# Changing an antibody Fv against a bacterial ABC protein

The target was a bacterial ATP-binding cassette domain-containing protein.

Target sequence: RSAMVFQHHNLFPHLTVLQNVIEGPVHAHGVPKAEAVARAEALIARVGLTEKRDAYPSELSGGQQQRVGIVRALALQPDLLLFDEPTSAL

Starting Fv, numbered sequentially along each chain: VH: QVHLVQSGAEVKKPGASVKVSCKASGYTFTVYFLHWVRQAPGQRLEWMGWILPEFNVIRYSQKFQDRVTITRDTSASTAYMELSSLRSEDTAVYYCALIGDDDDDNVFRIWGQGTMVTVSS VL: DIVMTQSPDSLAVSLGERATINCKSSQNLLRSNSGKNYLAWYQQKPGQPPKLLFYWASTRESGVPDRFSGSGSGTDFTLTISSLQAEDVAVYYCHQGYSNTLTFGGGTKVEIK

In silico complex, binder last:
Amino acid sequence: RSAMVFQHHNLFPHLTVLQNVIEGPVHAHGVPKAEAVARAEALIARVGLTEKRDAYPSELSGGQQQRVGIVRALALQPDLLLFDEPTSAL
Amino acid sequence: QVHLVQSGAEVKKPGASVKVSCKASGYTFTVYFLHWVRQAPGQRLEWMGWILPEFNVIRYSQKFQDRVTITRDTSASTAYMELSSLRSEDTAVYYCALIGDDDDDNVFRIWGQGTMVTVSS
Amino acid sequence: DIVMTQSPDSLAVSLGERATINCKSSQNLLRSNSGKNYLAWYQQKPGQPPKLLFYWASTRESGVPDRFSGSGSGTDFTLTISSLQAEDVAVYYCHQGYSNTLTFGGGTKVEIK
Repeated sequence: RSAMVFQHHNLFPHLTVLQNVIEGPVHAHGVPKAEAVARAEALIARVGLTEKRDAYPSELSGGQQQRVGIVRALALQPDLLLFDEPTSAL
Repeated sequence: QVHLVQSGAEVKKPGASVKVSCKASGYTFTVYFLHWVRQAPGQRLEWMGWILPEFNVIRYSQKFQDRVTITRDTSASTAYMELSSLRSEDTAVYYCALIGDDDDDNVFRIWGQGTMVTVSS
Repeated sequence: DIVMTQSPDSLAVSLGERATINCKSSQNLLRSNSGKNYLAWYQQKPGQPPKLLFYWASTRESGVPDRFSGSGSGTDFTLTISSLQAEDVAVYYCHQGYSNTLTFGGGTKVEIK
């Protein structure tokens, strides 16, 4: 099926890449911080941004910000990561 | 060094579907957005959507979202664009293209050679 | 969607003379955080994909001849060819990379008079 990702260039500017990705899981879903960090690091690596983990959004290109936004959205919908060909949600 | 090679020209009848392939090489296919852009004869370029292959995350332009399906095969470093319910106005050259990653310029630097799709009765 | 309007639609210029192409966007393309205008220019010759000439309105892509220049800010942009050469016969497109829905101008066909 077709998939669509709601693009968020509006990362929290005062939070690092890692902090942006774990913010939802920790605060909205109550995921333990160590677990959220481990999941976020894996997602960040899968989009080639391991070296930007501790960077702030102002230090990223537009394409890098887009990838962080996608990873942040996926962190809130972990069921999508269990499929070989996930369909994204908004 | 970076190359996008597309499938060959297609002739289709109204109401049919067409699937265009785009084989990528010379970069890490899974971590960069791959875009589809079309151009009808004598008309402007129209962006159709993109895919981030690693997670099969896709965004469609609003104009095409009801008829376009973008997919990929990561083992073959290949993306696909399928357009359904074809009409004569879908006659166009379809391109895959890449936006450069390193600078915040958001421009298409690498293009496939284009695939001509002709829709006629 | 951001509408990109080019003028003129076509332009006939003698060899060695100046060609001026205008592009107007329906929204401001200057992003305050970066200080950059997300406006690009492409050249397209028959049977070929577009070739990038300028990004950020006025920054020249590597390999683009000095006779080409890009200028403008906000909503009004110009591509200038100071001394037209035969190989410059093409259609020129502006393109905005500001929004998530990327859009192109209608094109300006440049011909030798």

Nothing was measured: all structures and outcomes here came from computational prediction.

## Design 1: VH V31I

VH Val31, in CDR-H1, packed against target Val47 and hydrogen-bonded through its backbone to target Arg67. V31I was predicted to enhance affinity and became the running best. Ile31 kept the same contacts, so its extra carbon may simply have fitted the nonpolar surface more closely.

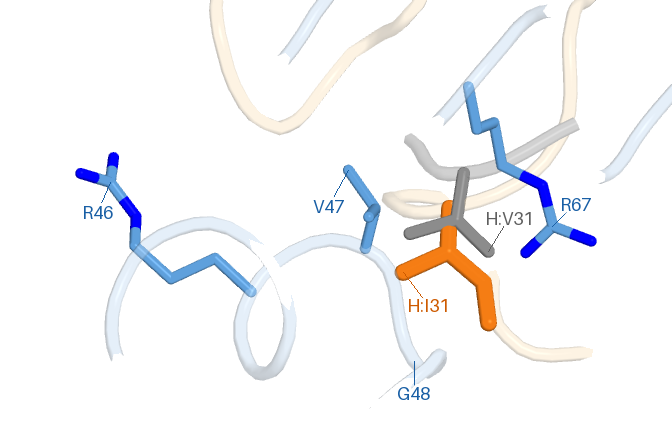
VH V31I beside target Arg46, Val47 and Arg67, with the old side chain gray, the new one orange and target residues blue. Only one of the repeated predictions is pictured each time, with dashes for its possible hydrogen bonds; a bond that most other predictions lack is treated as absent in the text.

## Design 2: VL N100Y

VL Asn100, in CDR-L3, only grazed target His8 and Gln66. Relative to the running best, predicted binding was essentially unchanged, and N100Y was not kept. Tyr100 packed against both residues and hydrogen-bonded to His8, but these contacts brought no evident gain.

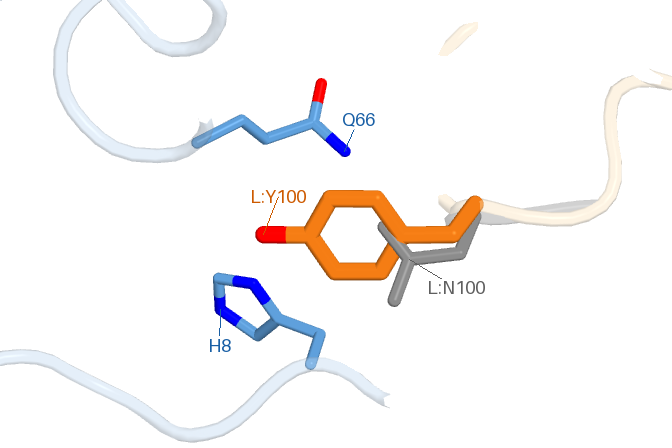
VL N100Y near target His8 and Gln66, with the old binder laid onto the new pose.

## Design 3: VL Y38S

VL Tyr38, in CDR-L1, made no steady contact with the target. The prediction for Y38S was that binding went down, and it was dropped. Ser38 made no steady contact either, but the pose shifted: VL Asn33 reached target Ser58, while VH Asp104 lost its hydrogen bond to the target Gly62 backbone. The aromatic ring may have braced the neighboring loops.

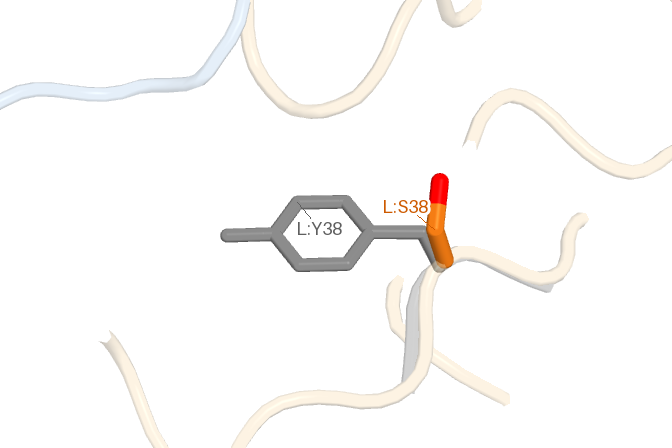
VL Y38S, with the old binder laid onto the new pose and no target residue close enough to draw.

## Design 4: VH D104F + VL N33F

VH Asp104, in CDR-H3, packed against target Ser61 and hydrogen-bonded to the target Gly62 backbone; VL Asn33 had no steady contact. Modelled binding after these changes was weaker, and the pair was rejected. In a shifted pose, VH Phe104 lay against target Leu60 and Ser61, and VL Phe33 against target Ser58. Either ring, or their combination, could have been responsible.

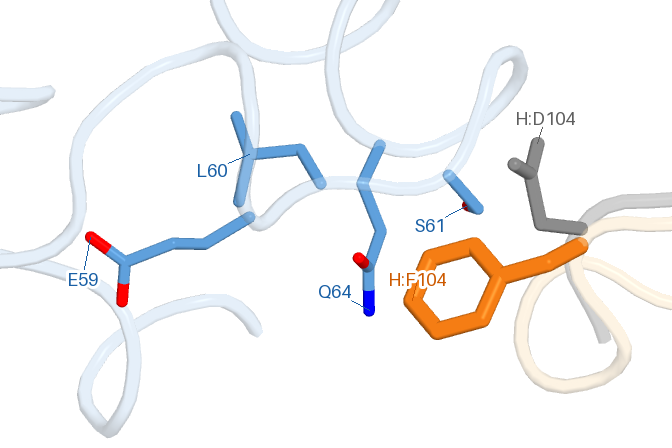
VH D104F near target Glu59, Leu60, Ser61 and Gln64, with the old binder laid onto the new pose.

## Design 5: VH F55K

VH Phe55, in CDR-H2, rested on target Leu43, Arg46, Val47, Leu74 and Leu81, a largely hydrophobic patch formed by helices. F55K was predicted to reduce affinity sharply and was discarded. No reliable pose emerged. Lysine probably suited the patch poorly, bringing a positive charge among nonpolar side chains and close to Arg46.

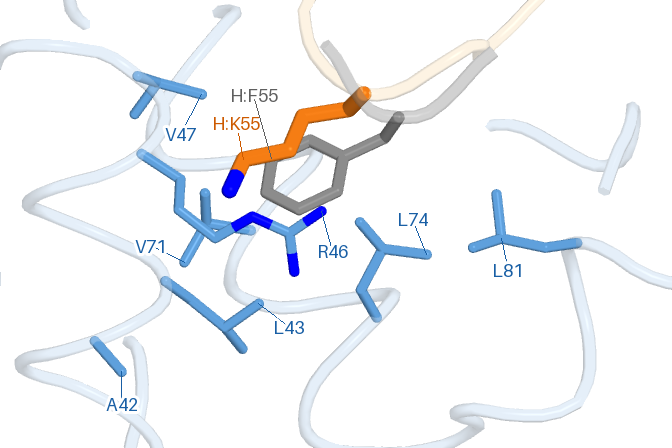
VH F55K laid onto the earlier pose, near target Leu43, Arg46, Val47, Leu74 and Leu81.

## Design 6: VH F55S

The same VH Phe55 was exchanged for small, uncharged serine. Against the running best, predicted binding deteriorated greatly, and F55S was not kept. The Fv again could not be placed with confidence. Charge alone therefore seemed insufficient to explain the lysine result; loss of the large nonpolar ring fitted both cases.

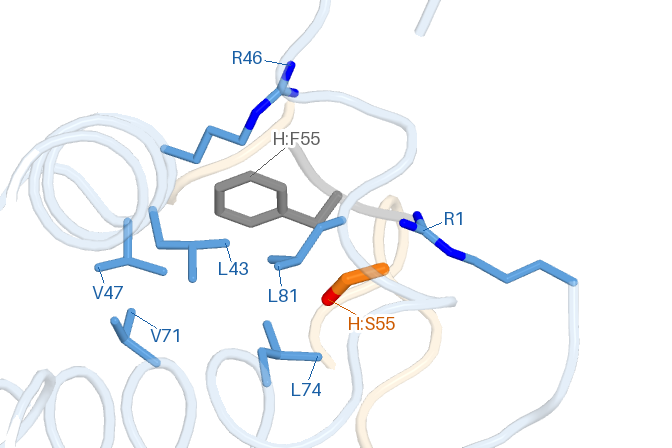
VH F55S with target Leu43, Arg46, Val47, Leu74 and Leu81.

## Design 7: VH F55N + N56T

This design replaced VH Phe55 on the hydrophobic patch together with VH Asn56, which had no steady contact. The computed verdict was that binding fell steeply, so both changes were dropped. The pose was uncertain. A polar residue at 55 was the likely cause, given Designs 5 and 6, although N56T was not tested alone.

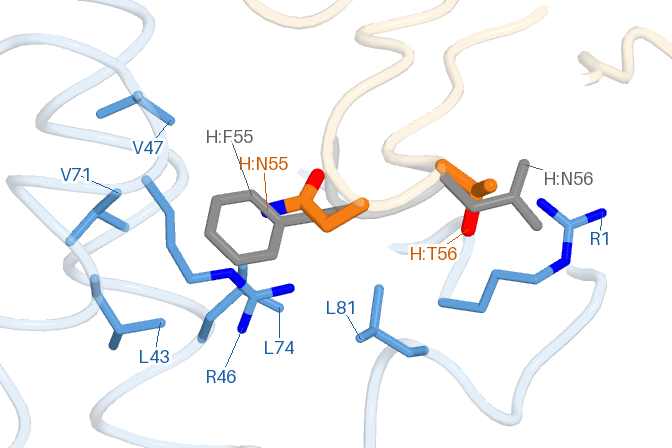
VH F55N + N56T laid onto the earlier pose, near target Leu43, Val47, Leu74 and Leu81.

## Design 8: VH I31F + F55Y + D104E

VH Ile31 contacted target Val47 and Arg67, VH Phe55 covered the hydrophobic patch, and VH Asp104 met target Ser61 and Gly62. Predicted binding after the changes was weaker, and none was retained. The pose moved, leaving VH Phe31 brushing target Arg46 and Arg67 and VH Tyr55 packed only against target Leu74. VH Glu104 formed a salt bridge with target Lys52, and new hydrogen bonds reached target Gln66 and Ser61. These apparently did not repay the lost packing, though no single change could be blamed.

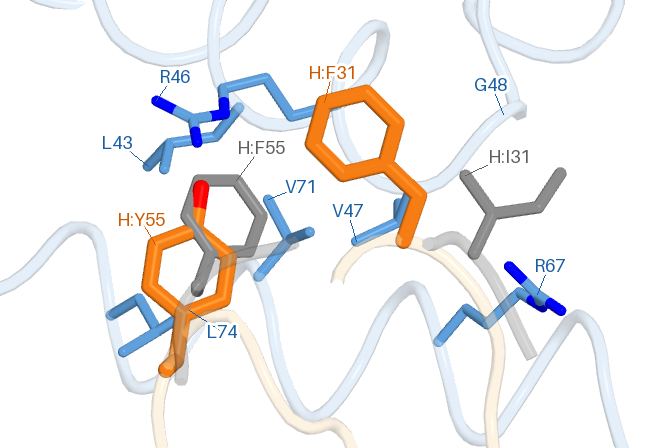
VH F55Y + I31F near target Arg46, Val47, Arg67 and Leu74.

## Design 9: VH I31N + N106D

VH Ile31 lay against target Val47, whereas VH Asn106, in CDR-H3, had no steady contact. The pair was modelled as affinity-reducing and set aside. VH Asn31 left the target, and VH Asp106 hydrogen-bonded to target Ser61 and the Gly63 backbone. The shifted pose added other hydrogen bonds but lost packing by VH Phe33, Leu52 and Glu54. As in Design 8, polar contacts seemed a poor exchange for close packing.

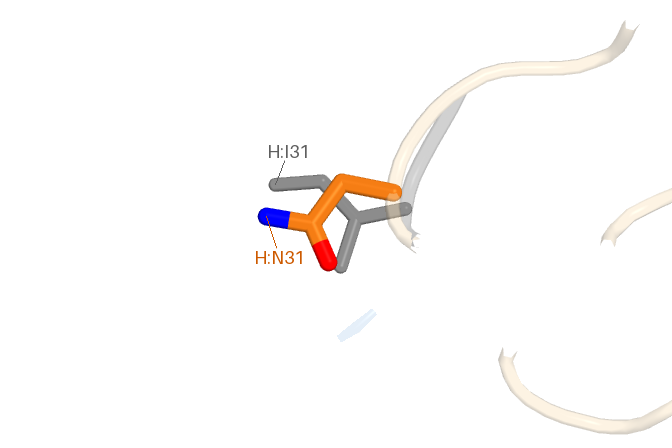
VH I31N, with the old binder laid onto the new pose and no target residue within drawing range.

## Design 10: VH I58V + D104F

In the running best, VH Ile58 of CDR-H2 made only slight contact with target Met4, and VH Asp104 met target Ser61 and Gly62. Predicted binding improved, and this design became the running best. VH Val58 packed against target Ala3 and Val5 and formed backbone-to-backbone hydrogen bonds with target Met4 and Phe6. VH Phe104 covered target Glu59, Leu60 and Ser61, and VL Asn100 gained a hydrogen bond to target His8.

The smaller valine may have let the backbones approach. Since D104F also appeared in Design 4, its value may have depended on its partner change; neither design isolated it.

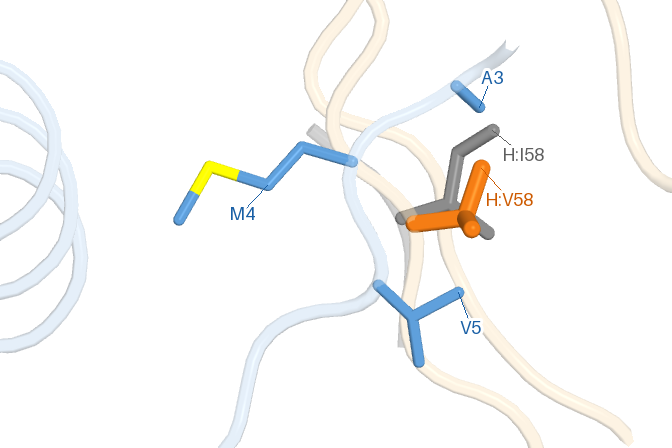
VH I58V beside target Ala3, Met4 and Val5, with the old binder laid onto the new pose.

## Design 11: VH D102E

VH Asp102, in CDR-H3, hydrogen-bonded to target Gln64 and formed a salt bridge with target Arg67. The prediction for D102E was that binding went far down, and it was rejected. Glu102 kept the salt bridge but lost the Gln64 bond. Its backbone bonded to target Ser61, while that of VH Asp101 ceased to, and VH Trp50 gained contact with target Gln66. With charge preserved, the extra methylene probably upset the loop's geometry.

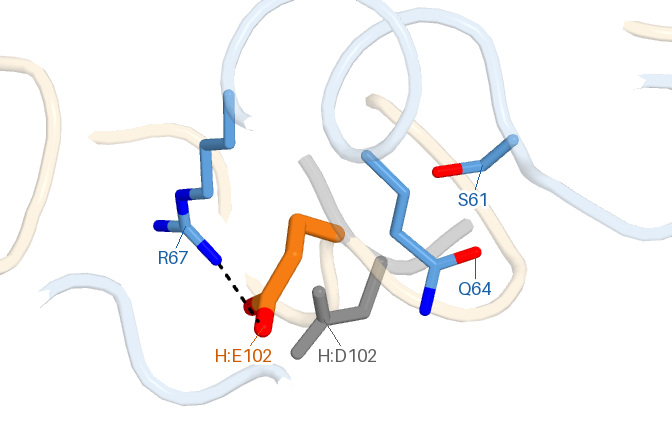
VH D102E near target Ser61, Gln64 and Arg67.

## Design 12: VH V58T + F104S

VH Val58 lay along target Ala3 to Phe6, and VH Phe104 covered target Glu59 to Ser61. Computed binding after these changes was much weaker, so neither was kept. VH Thr58 preserved the backbone pairing and added a hydrogen bond to the target Met4 backbone, but lost target Val5. VH Ser104 scarcely reached target Ser61, and VH Leu52 and Asp101 also lost contacts. Reduced nonpolar packing at either changed site could explain the decline.

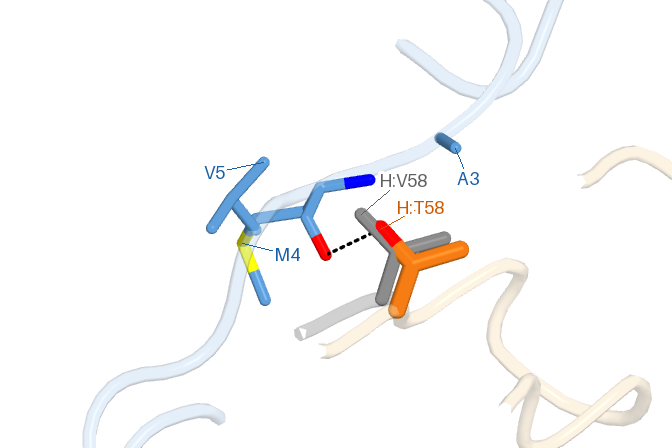
VH V58T beside target Ala3, Met4 and Val5.

## Design 13: VH I99L + VL R31K + N100Q

VH Ile99 and VL Arg31 had no steady target contact; VL Asn100 packed against and hydrogen-bonded to target His8. The combination was predicted to enhance affinity and became the running best. VH Leu99 and VL Lys31 stayed clear of the target, while VL Gln100 gave up His8 to pack against target Gln66. The contacts did not explain the gain, and no change could be credited individually.

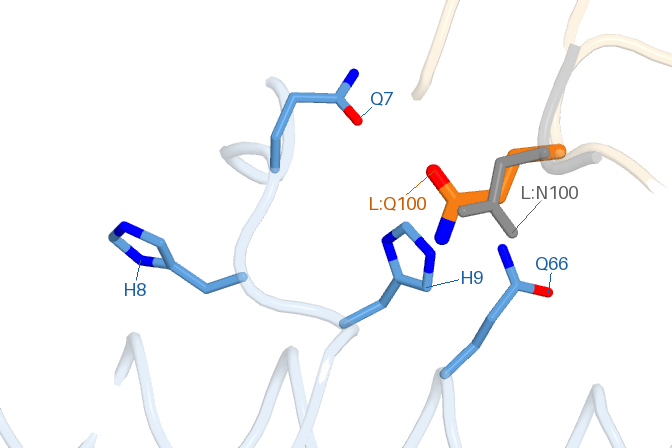
VL N100Q near target His8 and Gln66.

## Design 14: VH D102Y + N106S

VH Asp102 engaged target Gln64 and Arg67, while VH Asn106 just brushed target Gly62. Relative to the running best, modelled binding deteriorated severely, and the pair was dropped. VH Ser106 behaved much like asparagine, but VH Tyr102 only grazed target Ser61. The pose shifted, and VH Tyr32 and Leu52 lost their packing on target Arg67. Removing the aspartate was the likelier cause, consistent with Design 11.

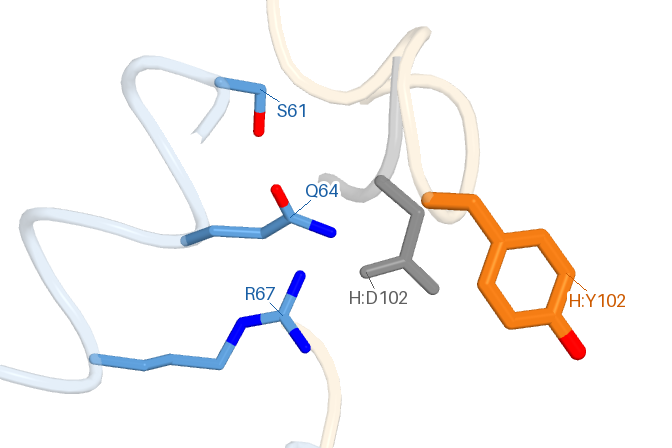
VH D102Y near target Ser61, Gln64 and Arg67.

## Design 15: VH I31M + F55D + F104T

VH Ile31 packed against target Val47, VH Phe55 against the hydrophobic patch, and VH Phe104 against target Glu59 to Ser61. Binding was predicted to plunge, and the design was discarded. No dependable pose was found. Placing a carboxylate on the hydrophobic patch could have sufficed, so little was learned about the other changes.

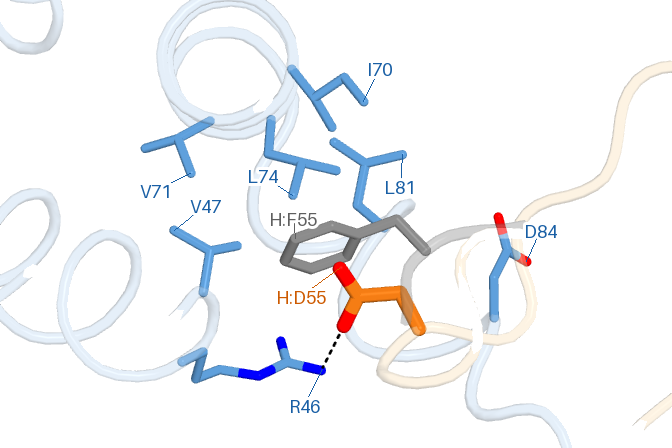
VH F55D with target Arg46, Val47, Leu74 and Leu81.

## Design 16: VH N56F + D102S

VH Asn56 lightly touched target Arg1, Ser2, Ala3 and Asp84, and VH Asp102 held target Gln64 and Arg67. Predicted binding after these changes was far weaker, and they were not adopted. VH Phe56 packed along target Arg1 to Ala3 and paired its backbone with target Met4. However, VH Ser102 made no steady contact, VH Tyr32 left target Arg67, and VH Asp101 lost its backbone bond to target Gln64. Losing Asp102 probably outweighed any benefit from the new ring.

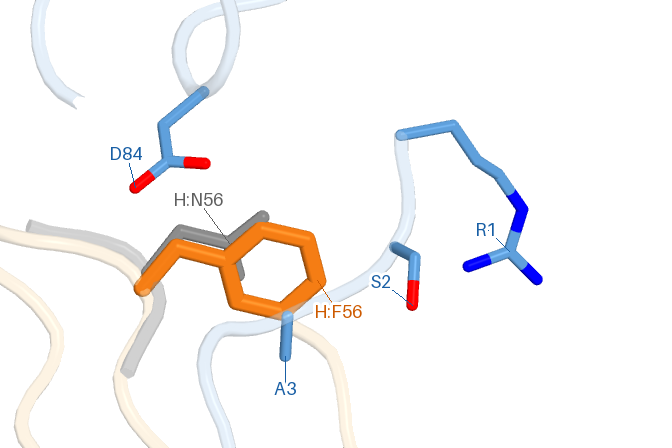
VH N56F beside target Arg1, Ser2, Ala3 and Asp84.

## The resulting Fv

Design 13 was the best overall, carrying VH V31I + I58V + I99L + D104F and VL R31K + N100Q. Its interface was modelled with confidence, and it was predicted to bind far better than the starting Fv.

Final sequence: VH: QVHLVQSGAEVKKPGASVKVSCKASGYTFTIYFLHWVRQAPGQRLEWMGWILPEFNVVRYSQKFQDRVTITRDTSASTAYMELSSLRSEDTAVYYCALLGDDDFDNVFRIWGQGTMVTVSS VL: DIVMTQSPDSLAVSLGERATINCKSSQNLLKSNSGKNYLAWYQQKPGQPPKLLFYWASTRESGVPDRFSGSGSGTDFTLTISSLQAEDVAVYYCHQGYSQTLTFGGGTKVEIK

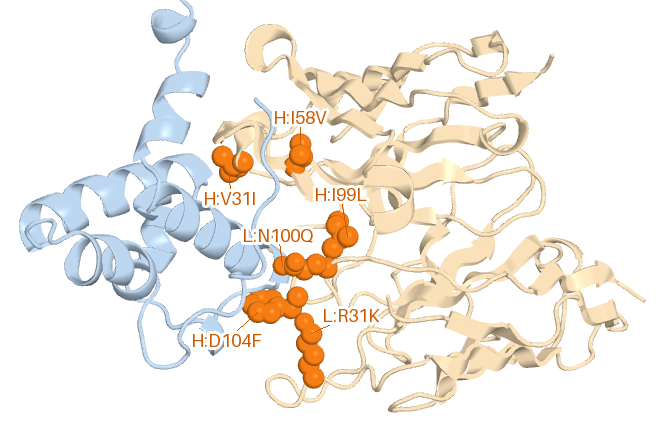
The final complex, with the target pale blue, the binder pale orange and side chains that differ from the start as orange spheres.

## What the predictions favored

The clearest preferences were at VH 55 and VH 102. The target patch of Leu43, Val47, Leu74 and Leu81 favored phenylalanine at VH 55, with neighboring VH Glu54 forming a salt bridge to target Arg46. Target Gln64 and Arg67 favored aspartate at VH 102, where length appeared to matter as well as charge.

Around these anchors, the predictions favored nonpolar packing: isoleucine at VH 31 against target Val47 and, with evidence only from combined changes, valine at VH 58 beside target Ala3 and phenylalanine at VH 104 over target Glu59 to Ser61. VH Phe33, Trp50, Leu52 and Val57 packed against target Ile70 but were never varied. VL 100 appeared more tolerant.

The predictions argued against polar or charged residues at VH 55, replacing VH Asp102 even with glutamate, and shrinking VL Tyr38 to serine despite its lack of steady contact. Extra hydrogen bonds did not rescue designs that gave up established packing.